Interviewer: The target is a PTS EIIB type-4 domain-containing protein from Gemmatimonadota.

Target sequence: MAGLAAGEARVALELYRIDDRLIHGQVVVGWGQPLDLRFIVLVDEEVAASDWEQELYRMGVPPEMDVYFESVESAGTRLAAYQRDPRPGLLLTGDIETMARLVESTGTIPTVNLGGIHHKAGRVQRLRYIFLSPAEEAALRALQARGVAVSAQDVPAARPLPLEEVLAGEGNR

Starting binder: STEPEKIEYSKKVLKAIQKELNELIKKVRTIKDVKASVAYAKRIGKLVRMDPEITREWKDRIYKFLVKILRELEEIKAELEAQ

Computed backbone of the complex, before any changes:
């Protein structure tokens, strides 16, 4: 019965965000303060393999906030532990493909937040801060087909915009 | 670009960053200078990450140097605060 205590613990991973700038001021301050974030899980294959890039990111984060660096494989192994952590946290990837691999391998990610995905060849503008290729759009639709709620929200004060509205939006629609 | 061309470019980038930041640190005199230098080093790190012409091995070498610079700036800040 003790394990069924009705205390409403905070959901540990409060946000599963895609942001191609990875850890930067909008994540640390813009989202970190409103959500009272105590940790960030950065899932990125290149960063996970680079001790010095990890150190550089740690130096840009307040000392009271922990940062964990994972490959998709290691994140998959550890995700349940991060989800049960009593501290509020944020899981972050730099692209849709990495998030999609993690969703597929774990099956326990309920939502995905689209942050900044900047222009690059092959991408079409959908919002001021979101540019997507046809393959990326298909990957996001596949996430929704698996039951993952996908929405765009650059900052906490903005209303979340459902994927259907993102894909119908501006640019050369 | 070919792999040898990318390596040559990557080496030039590291050398340029080293020259510029080592010279910058010699001119740091105030806490304001420290803060500006930290911001500049972090901006360089972002540009290096985003540059597809820099090889993965050389990005890591540049990050190692940037960490060294940021540690030196932290020491300078501590010295300035102790005065």
């Amino acid at each position: 019965m003790a394990g069924l205590a009705a205390g409403e613990a905070r959901v540990a991973l409060e946000l599963y965000r895609i942001d191609d700038r990875l850890i930067h001021g909008q994540v640390v301050v813009g989202w970190g303060q409103p959500l009272d974030l105590r940790f960030i899980v950065l899932v990125d294959e290149e960063v996970a393999a680079s001790d010095w890039e990890q150190e550089l990111y740690r130096m840009g984060v307040p000392p009271e906030m922990d940062v964990y660096f994972e490959s998709v494989e290691s994140a998959g192994t550890r995700l349940a532990a991060y989800q049960r952590d009593p501290r509020p946290g944020l899981l972050l990837t730099g692209d849709i493909e990495t998030m999609a691999r993690l969703v597929e391998s774990t099956g326990t990610i309920p939502t995905v937040n689209l942050g900044g995905i900047h222009h690059k060849a092959g991408r079409v503008q959908r919002l001021r801060y979101i540019f997507l290729s046809p393959a990326e759009e298909a990957a996001l639709r596949a996430l929704q087909a698996r039951g993952v709620a996908v929405s765009a929200q650059d900052v906490p004060a903005a209303r979340p915009l459902p994927l259907e509205e993102v894909l119908a939006g501006e640019g050369n629609r | 670009s070919t792999e040898p061309e990318k390596i040559e470019y990557s080496k030039k980038v590291l050398k340029a960053i080293q020259k510029e930041l080592n010279e910058l640190i010699k001119k740091v005199r105030t806490i304001k200078d420290v803060k500006a230098s930290v911001a500049y080093a972090k901006r360089i790190g972002k540009l290096v990450r985003m540059d597809p012409e820099i090889t993965r091995e050389w990005k890591d070498r540049i990050y190692k140097f940037l960490v060294k610079i940021l540690r030196e700036l932290e020491e300078i800040k501590a010295e300035l605060e102790a005065q």

Every structure and binding effect we discuss is a computational prediction rather than a measurement.

The first step is K64A, in the binder's third helix, where the lysine rests against target W52. What happens?

Designer: It is predicted to be very harmful, and the binder has no reliable placement on the target. Alanine probably falls short of the tryptophan, and it also removes a charged tip.

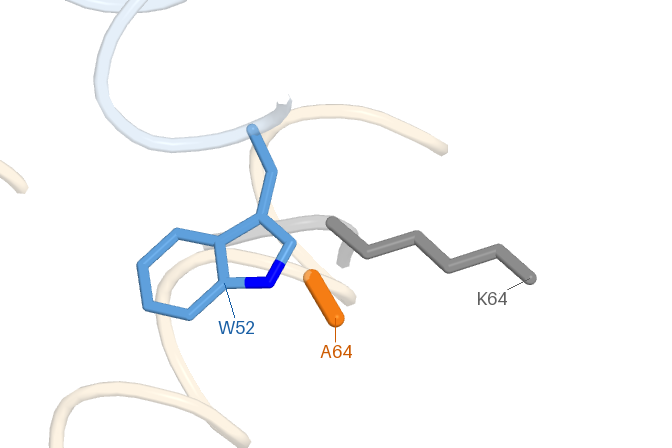
K64A beside target W52, with the old side chain gray, the new one orange and the target blue. Here and below, any dashes link polar atoms that lie close in one sampled model; the discussion ignores those that don't recur across predictions.

Interviewer: On the same helix, binder R56 lies against target E46. How does R56Y fare?

Designer: It scores far below the start. No convincing complex emerges, perhaps because a neutral ring is a poor substitute for a flexible, positive side chain beside glutamate.

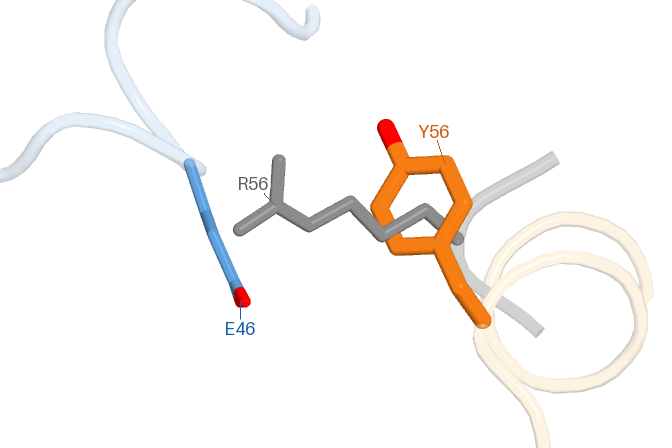
R56Y with target E46.

Interviewer: What about K64L, at the lysine touching target W52?

Designer: That is predicted to be strongly deleterious, and the binding arrangement becomes uncertain. Hydrophobic bulk apparently cannot replace lysine's reach and polar end.

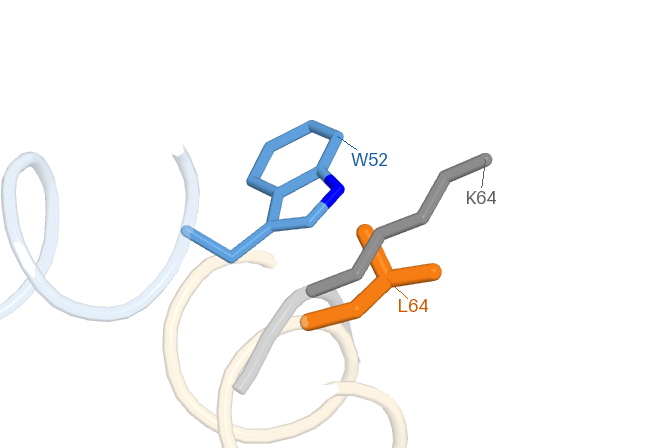
K64L with target W52.

Interviewer: Binder D60, also in helix 3, hydrogen-bonds to target S50 and touches W52. What does D60Y do?

Designer: The variant scores far below the start, with no dependable pose. A short hydrogen-bond acceptor seems to fit here, and tyrosine is probably too large to reproduce that geometry.

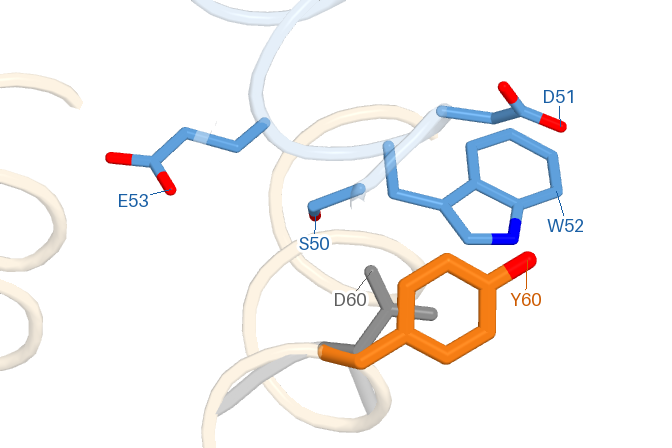
D60Y laid onto the earlier design's pose, with target S50, D51, W52 and E53.

Interviewer: V67E changes a helix 3 valine nestled among target W52, E55, L56 and M59. What is the prediction?

Designer: It is predicted to be very harmful. The complex cannot be modelled with confidence, plausibly because the mutation pushes a negative charge into a largely hydrophobic patch, next to another glutamate.

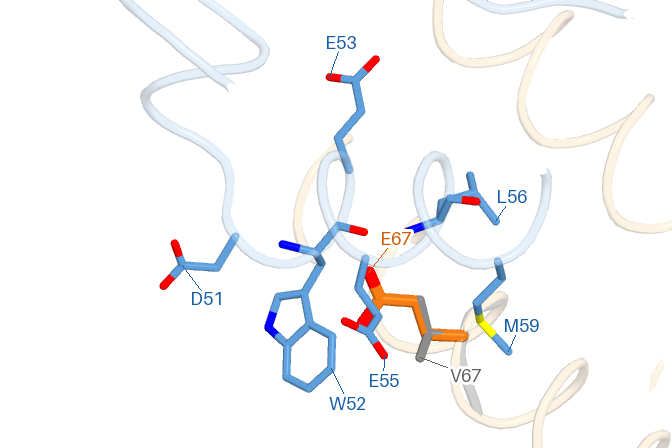
V67E overlaid on the earlier pose, with target residues including W52, E55, L56 and M59.

Interviewer: In helix 2, binder R49 touches target L22 and forms salt bridges with target D44, E46 and E53. How does R49K compare?

Designer: It scores far below the start, which remains the running best. Its placement is unresolved even though the charge is retained. Arginine's broad guanidinium group can engage several partners at once, which lysine probably cannot match.

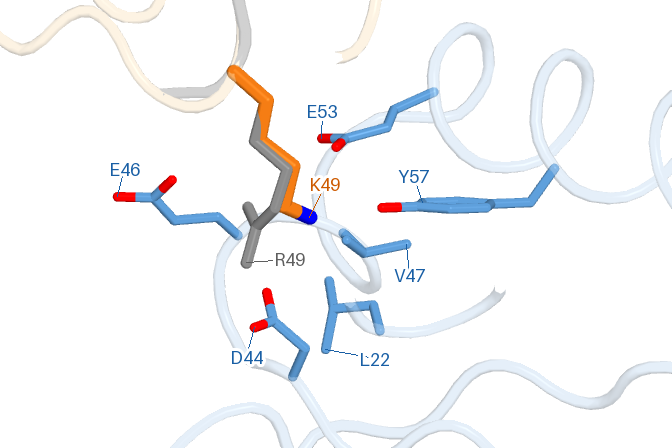
R49K overlaid on the earlier pose, with target residues including L22, D44, E46 and E53.

Interviewer: Binder K46, in helix 2, has no consistent contact with the target. What comes of K46F?

Designer: It is predicted to be highly beneficial, and this variant becomes the running best. The phenylalanine lies against target R21, where a ring can cover arginine's flat head or hydrocarbon stem. That added packing likely drives the gain. Meanwhile, binder R49 loses its salt bridge to target D44 and hydrogen-bonds to the backbone of target D20, and binder R71 gains contact with target M59.

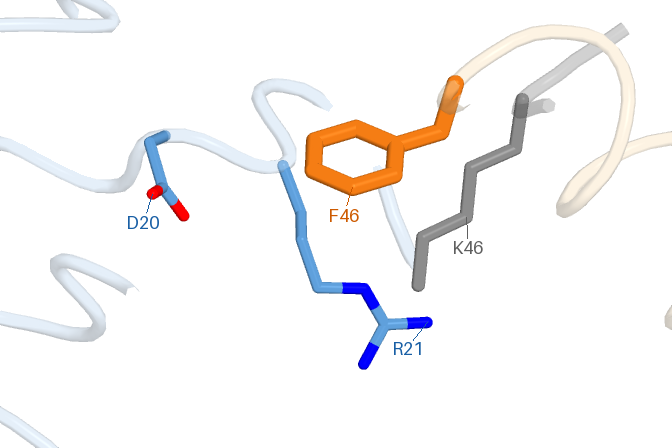
K46F with target D20 and R21.

Interviewer: With F46 in place, the next step is A41V, at another helix 2 position without a steady target contact. And the result?

Designer: It scores above the running best and is carried forward. The valine makes no consistent target contact either, though binder F46 now also reaches target H118. A subtle shift of the helix is possible, but the contacts do not establish the cause.

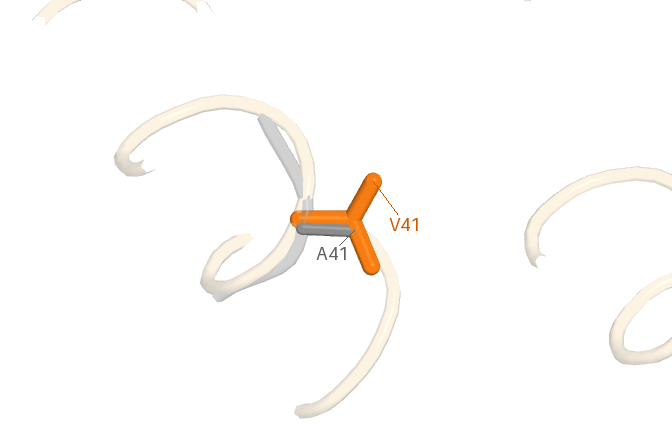
A41V, with no target residue close enough to be drawn.

Interviewer: Binder K64 still leans on target W52. What does K64V do in this background?

Designer: It is predicted to be strongly deleterious. Valine keeps the tryptophan contact, but binder R56 loses a salt bridge that it makes with target E46 in the running best. Like alanine and leucine, valine lacks a long, charged side chain, which may be their shared problem.

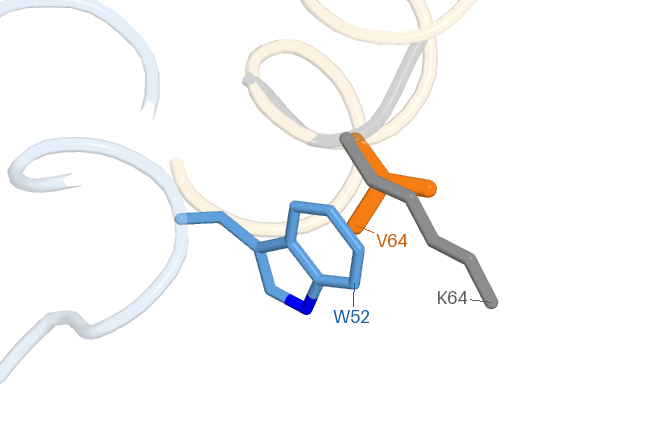
K64V with target W52.

Interviewer: And V67Y, at the valine surrounded by target W52, E55, L56 and M59?

Designer: That scores far below the running best. Tyrosine touches the same residues, but the salt bridge from binder R71 to target E55 disappears, while one forms between binder K59 and target E46. The large ring may displace its neighbours. Together with V67E, this suggests a site for something compact and nonpolar.

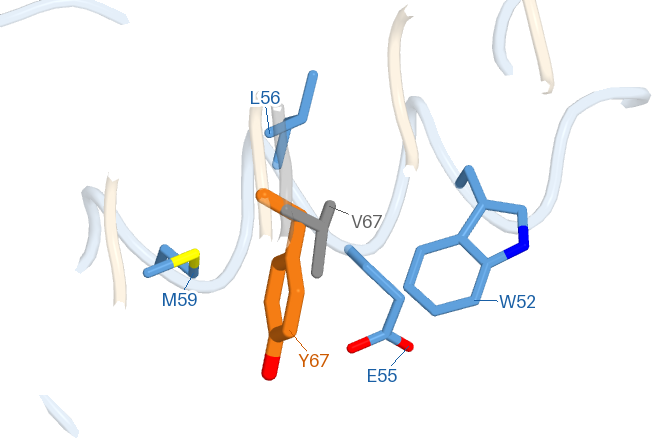
V67Y with target W52, E55, L56 and M59.

Interviewer: Binder L66, in helix 3, meets target L56. How does L66F turn out?

Designer: The mutation is predicted to be very harmful. Phenylalanine still meets that leucine, but binder R71 loses touch with target M59. I suspect shape matters here, with a rigid ring fitting less well than a branched chain.

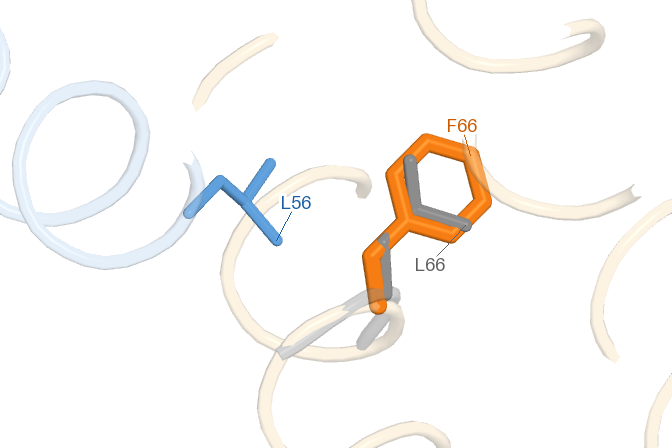
L66F with target L56.

Interviewer: A turn further along, binder L70 sits against target M59. What about L70A?

Designer: It scores far below the running best. Alanine remains in contact with the methionine, and binder R49 even regains its salt bridge to target D44. The contacts alone do not explain the drop, though alanine presumably buries much less hydrophobic surface.

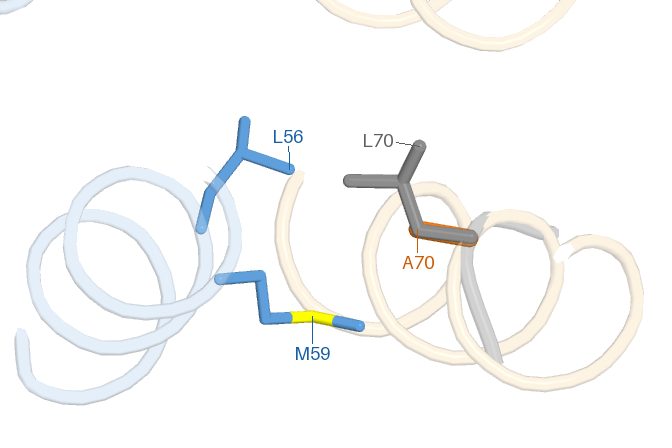
L70A with target L56 and M59.

Interviewer: Y63H replaces a helix 3 tyrosine that lies across target W52 and E53. What follows?

Designer: It is predicted to be severely deleterious, leaving no trustworthy pose. Histidine's smaller, more polar ring may cover this surface poorly.

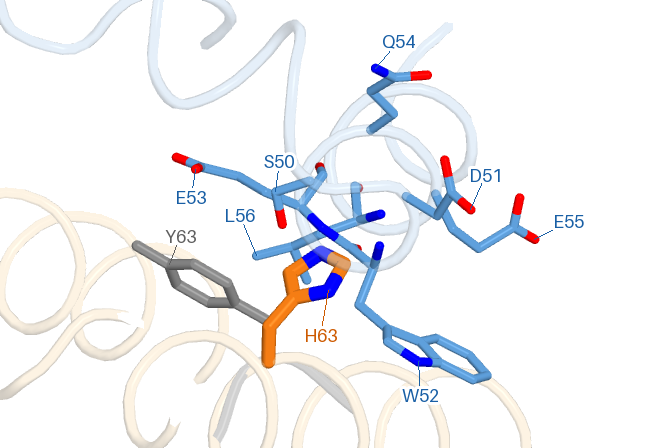
Y63H overlaid on the earlier pose, with target S50 through L56.

Interviewer: How about K64E, which reverses the charge of the lysine against target W52?

Designer: It is predicted to be neutral, so the running best keeps its lysine. Glutamate also touches the tryptophan. Given the alanine, leucine and valine results, the position seems to prefer a flexible side chain with a charged end of either sign, perhaps laying its stem on the ring while the tip stays in water.

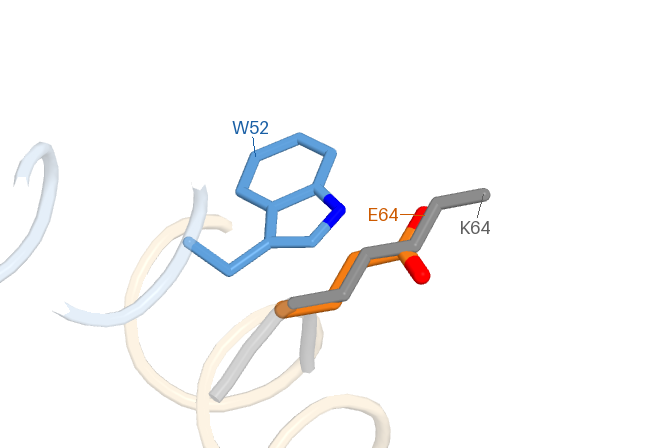
K64E with target W52.

Interviewer: Back at the tyrosine covering target W52 and E53, what does Y63Q give?

Designer: A variant that scores far below the running best and cannot be placed reliably. Glutamine and histidine can both form hydrogen bonds, so what they lack is probably tyrosine's broad aromatic surface.

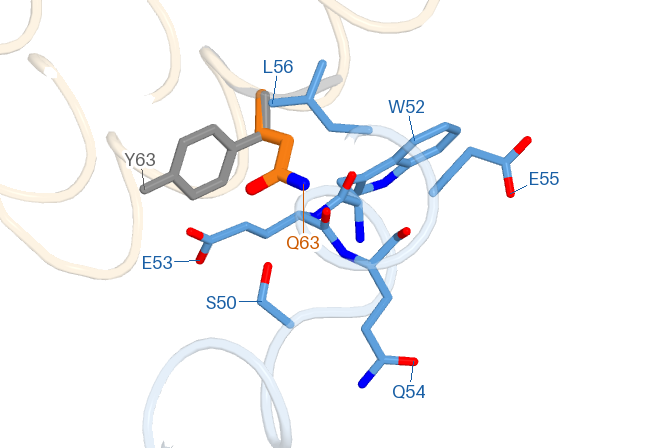
Y63Q overlaid on the earlier pose, with target residues including W52, E53 and L56.

Interviewer: In helix 2, binder K42 only grazes target G60. What is the effect of K42Y?

Designer: It is predicted to be helpful and joins the running best. The tyrosine settles against target L56 and G60 and hydrogen-bonds to the backbone of both. Glycine leaves the nearby backbone accessible, which likely suits a flat ring tipped with a hydroxyl.

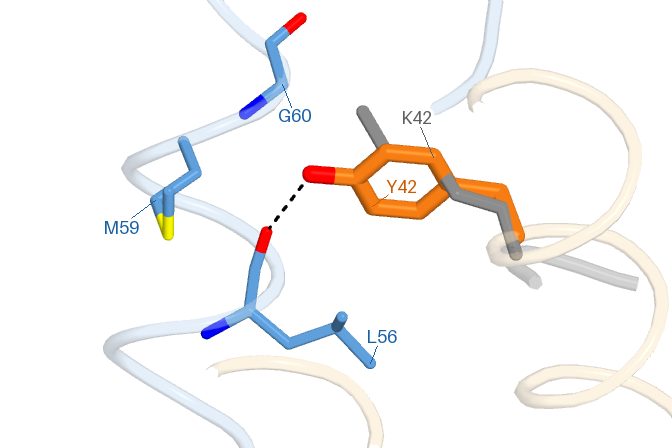
K42Y with target L56, M59 and G60.

Interviewer: Which design is best overall?

Designer: A41V+K42Y+K46F, which scores far above the start and has a confidently predicted interface.

Its sequence: STEPEKIEYSKKVLKAIQKELNELIKKVRTIKDVKASVAYVYRIGFLVRMDPEITREWKDRIYKFLVKILRELEEIKAELEAQ

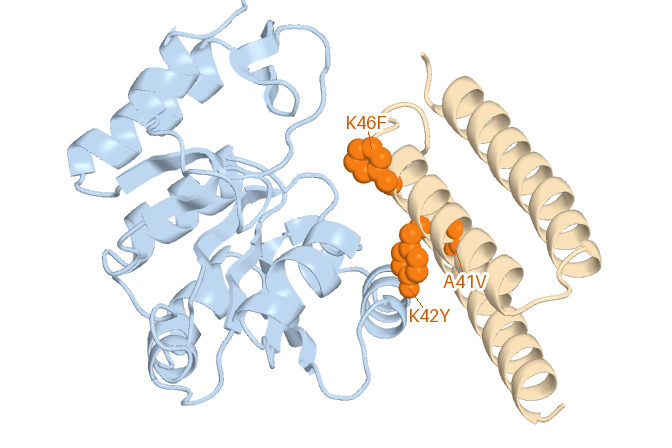
The whole final complex, with the target pale blue, the binder pale orange and the side chains of A41V+K42Y+K46F as orange spheres.

Interviewer: What does this target want from a binder?

Designer: The predictions favor a binder whose third helix fits closely against target W52, L56 and M59. That means a broad aromatic at binder position 63, leucines at 66 and 70, and a compact hydrophobic residue at 67. Around that patch, they favor binder D60 hydrogen-bonding to target S50, binder R56 pairing with target E46, and lysine or glutamate at 64. Binder R71 pairs with target E55, though no mutation tests it directly.

On helix 2, they favor tyrosine at 42 for the target backbone around G60, phenylalanine at 46 for target D20, R21 and H118, and arginine at 49 for target L22 and the D20 backbone. Valine at 41 appears to help indirectly.

They argue against large rings at binder positions 56, 60, 66 and 67, a negative charge at 67, nonpolar residues at 64, smaller side chains at 63 and 70, and even the conservative swap to lysine at 49.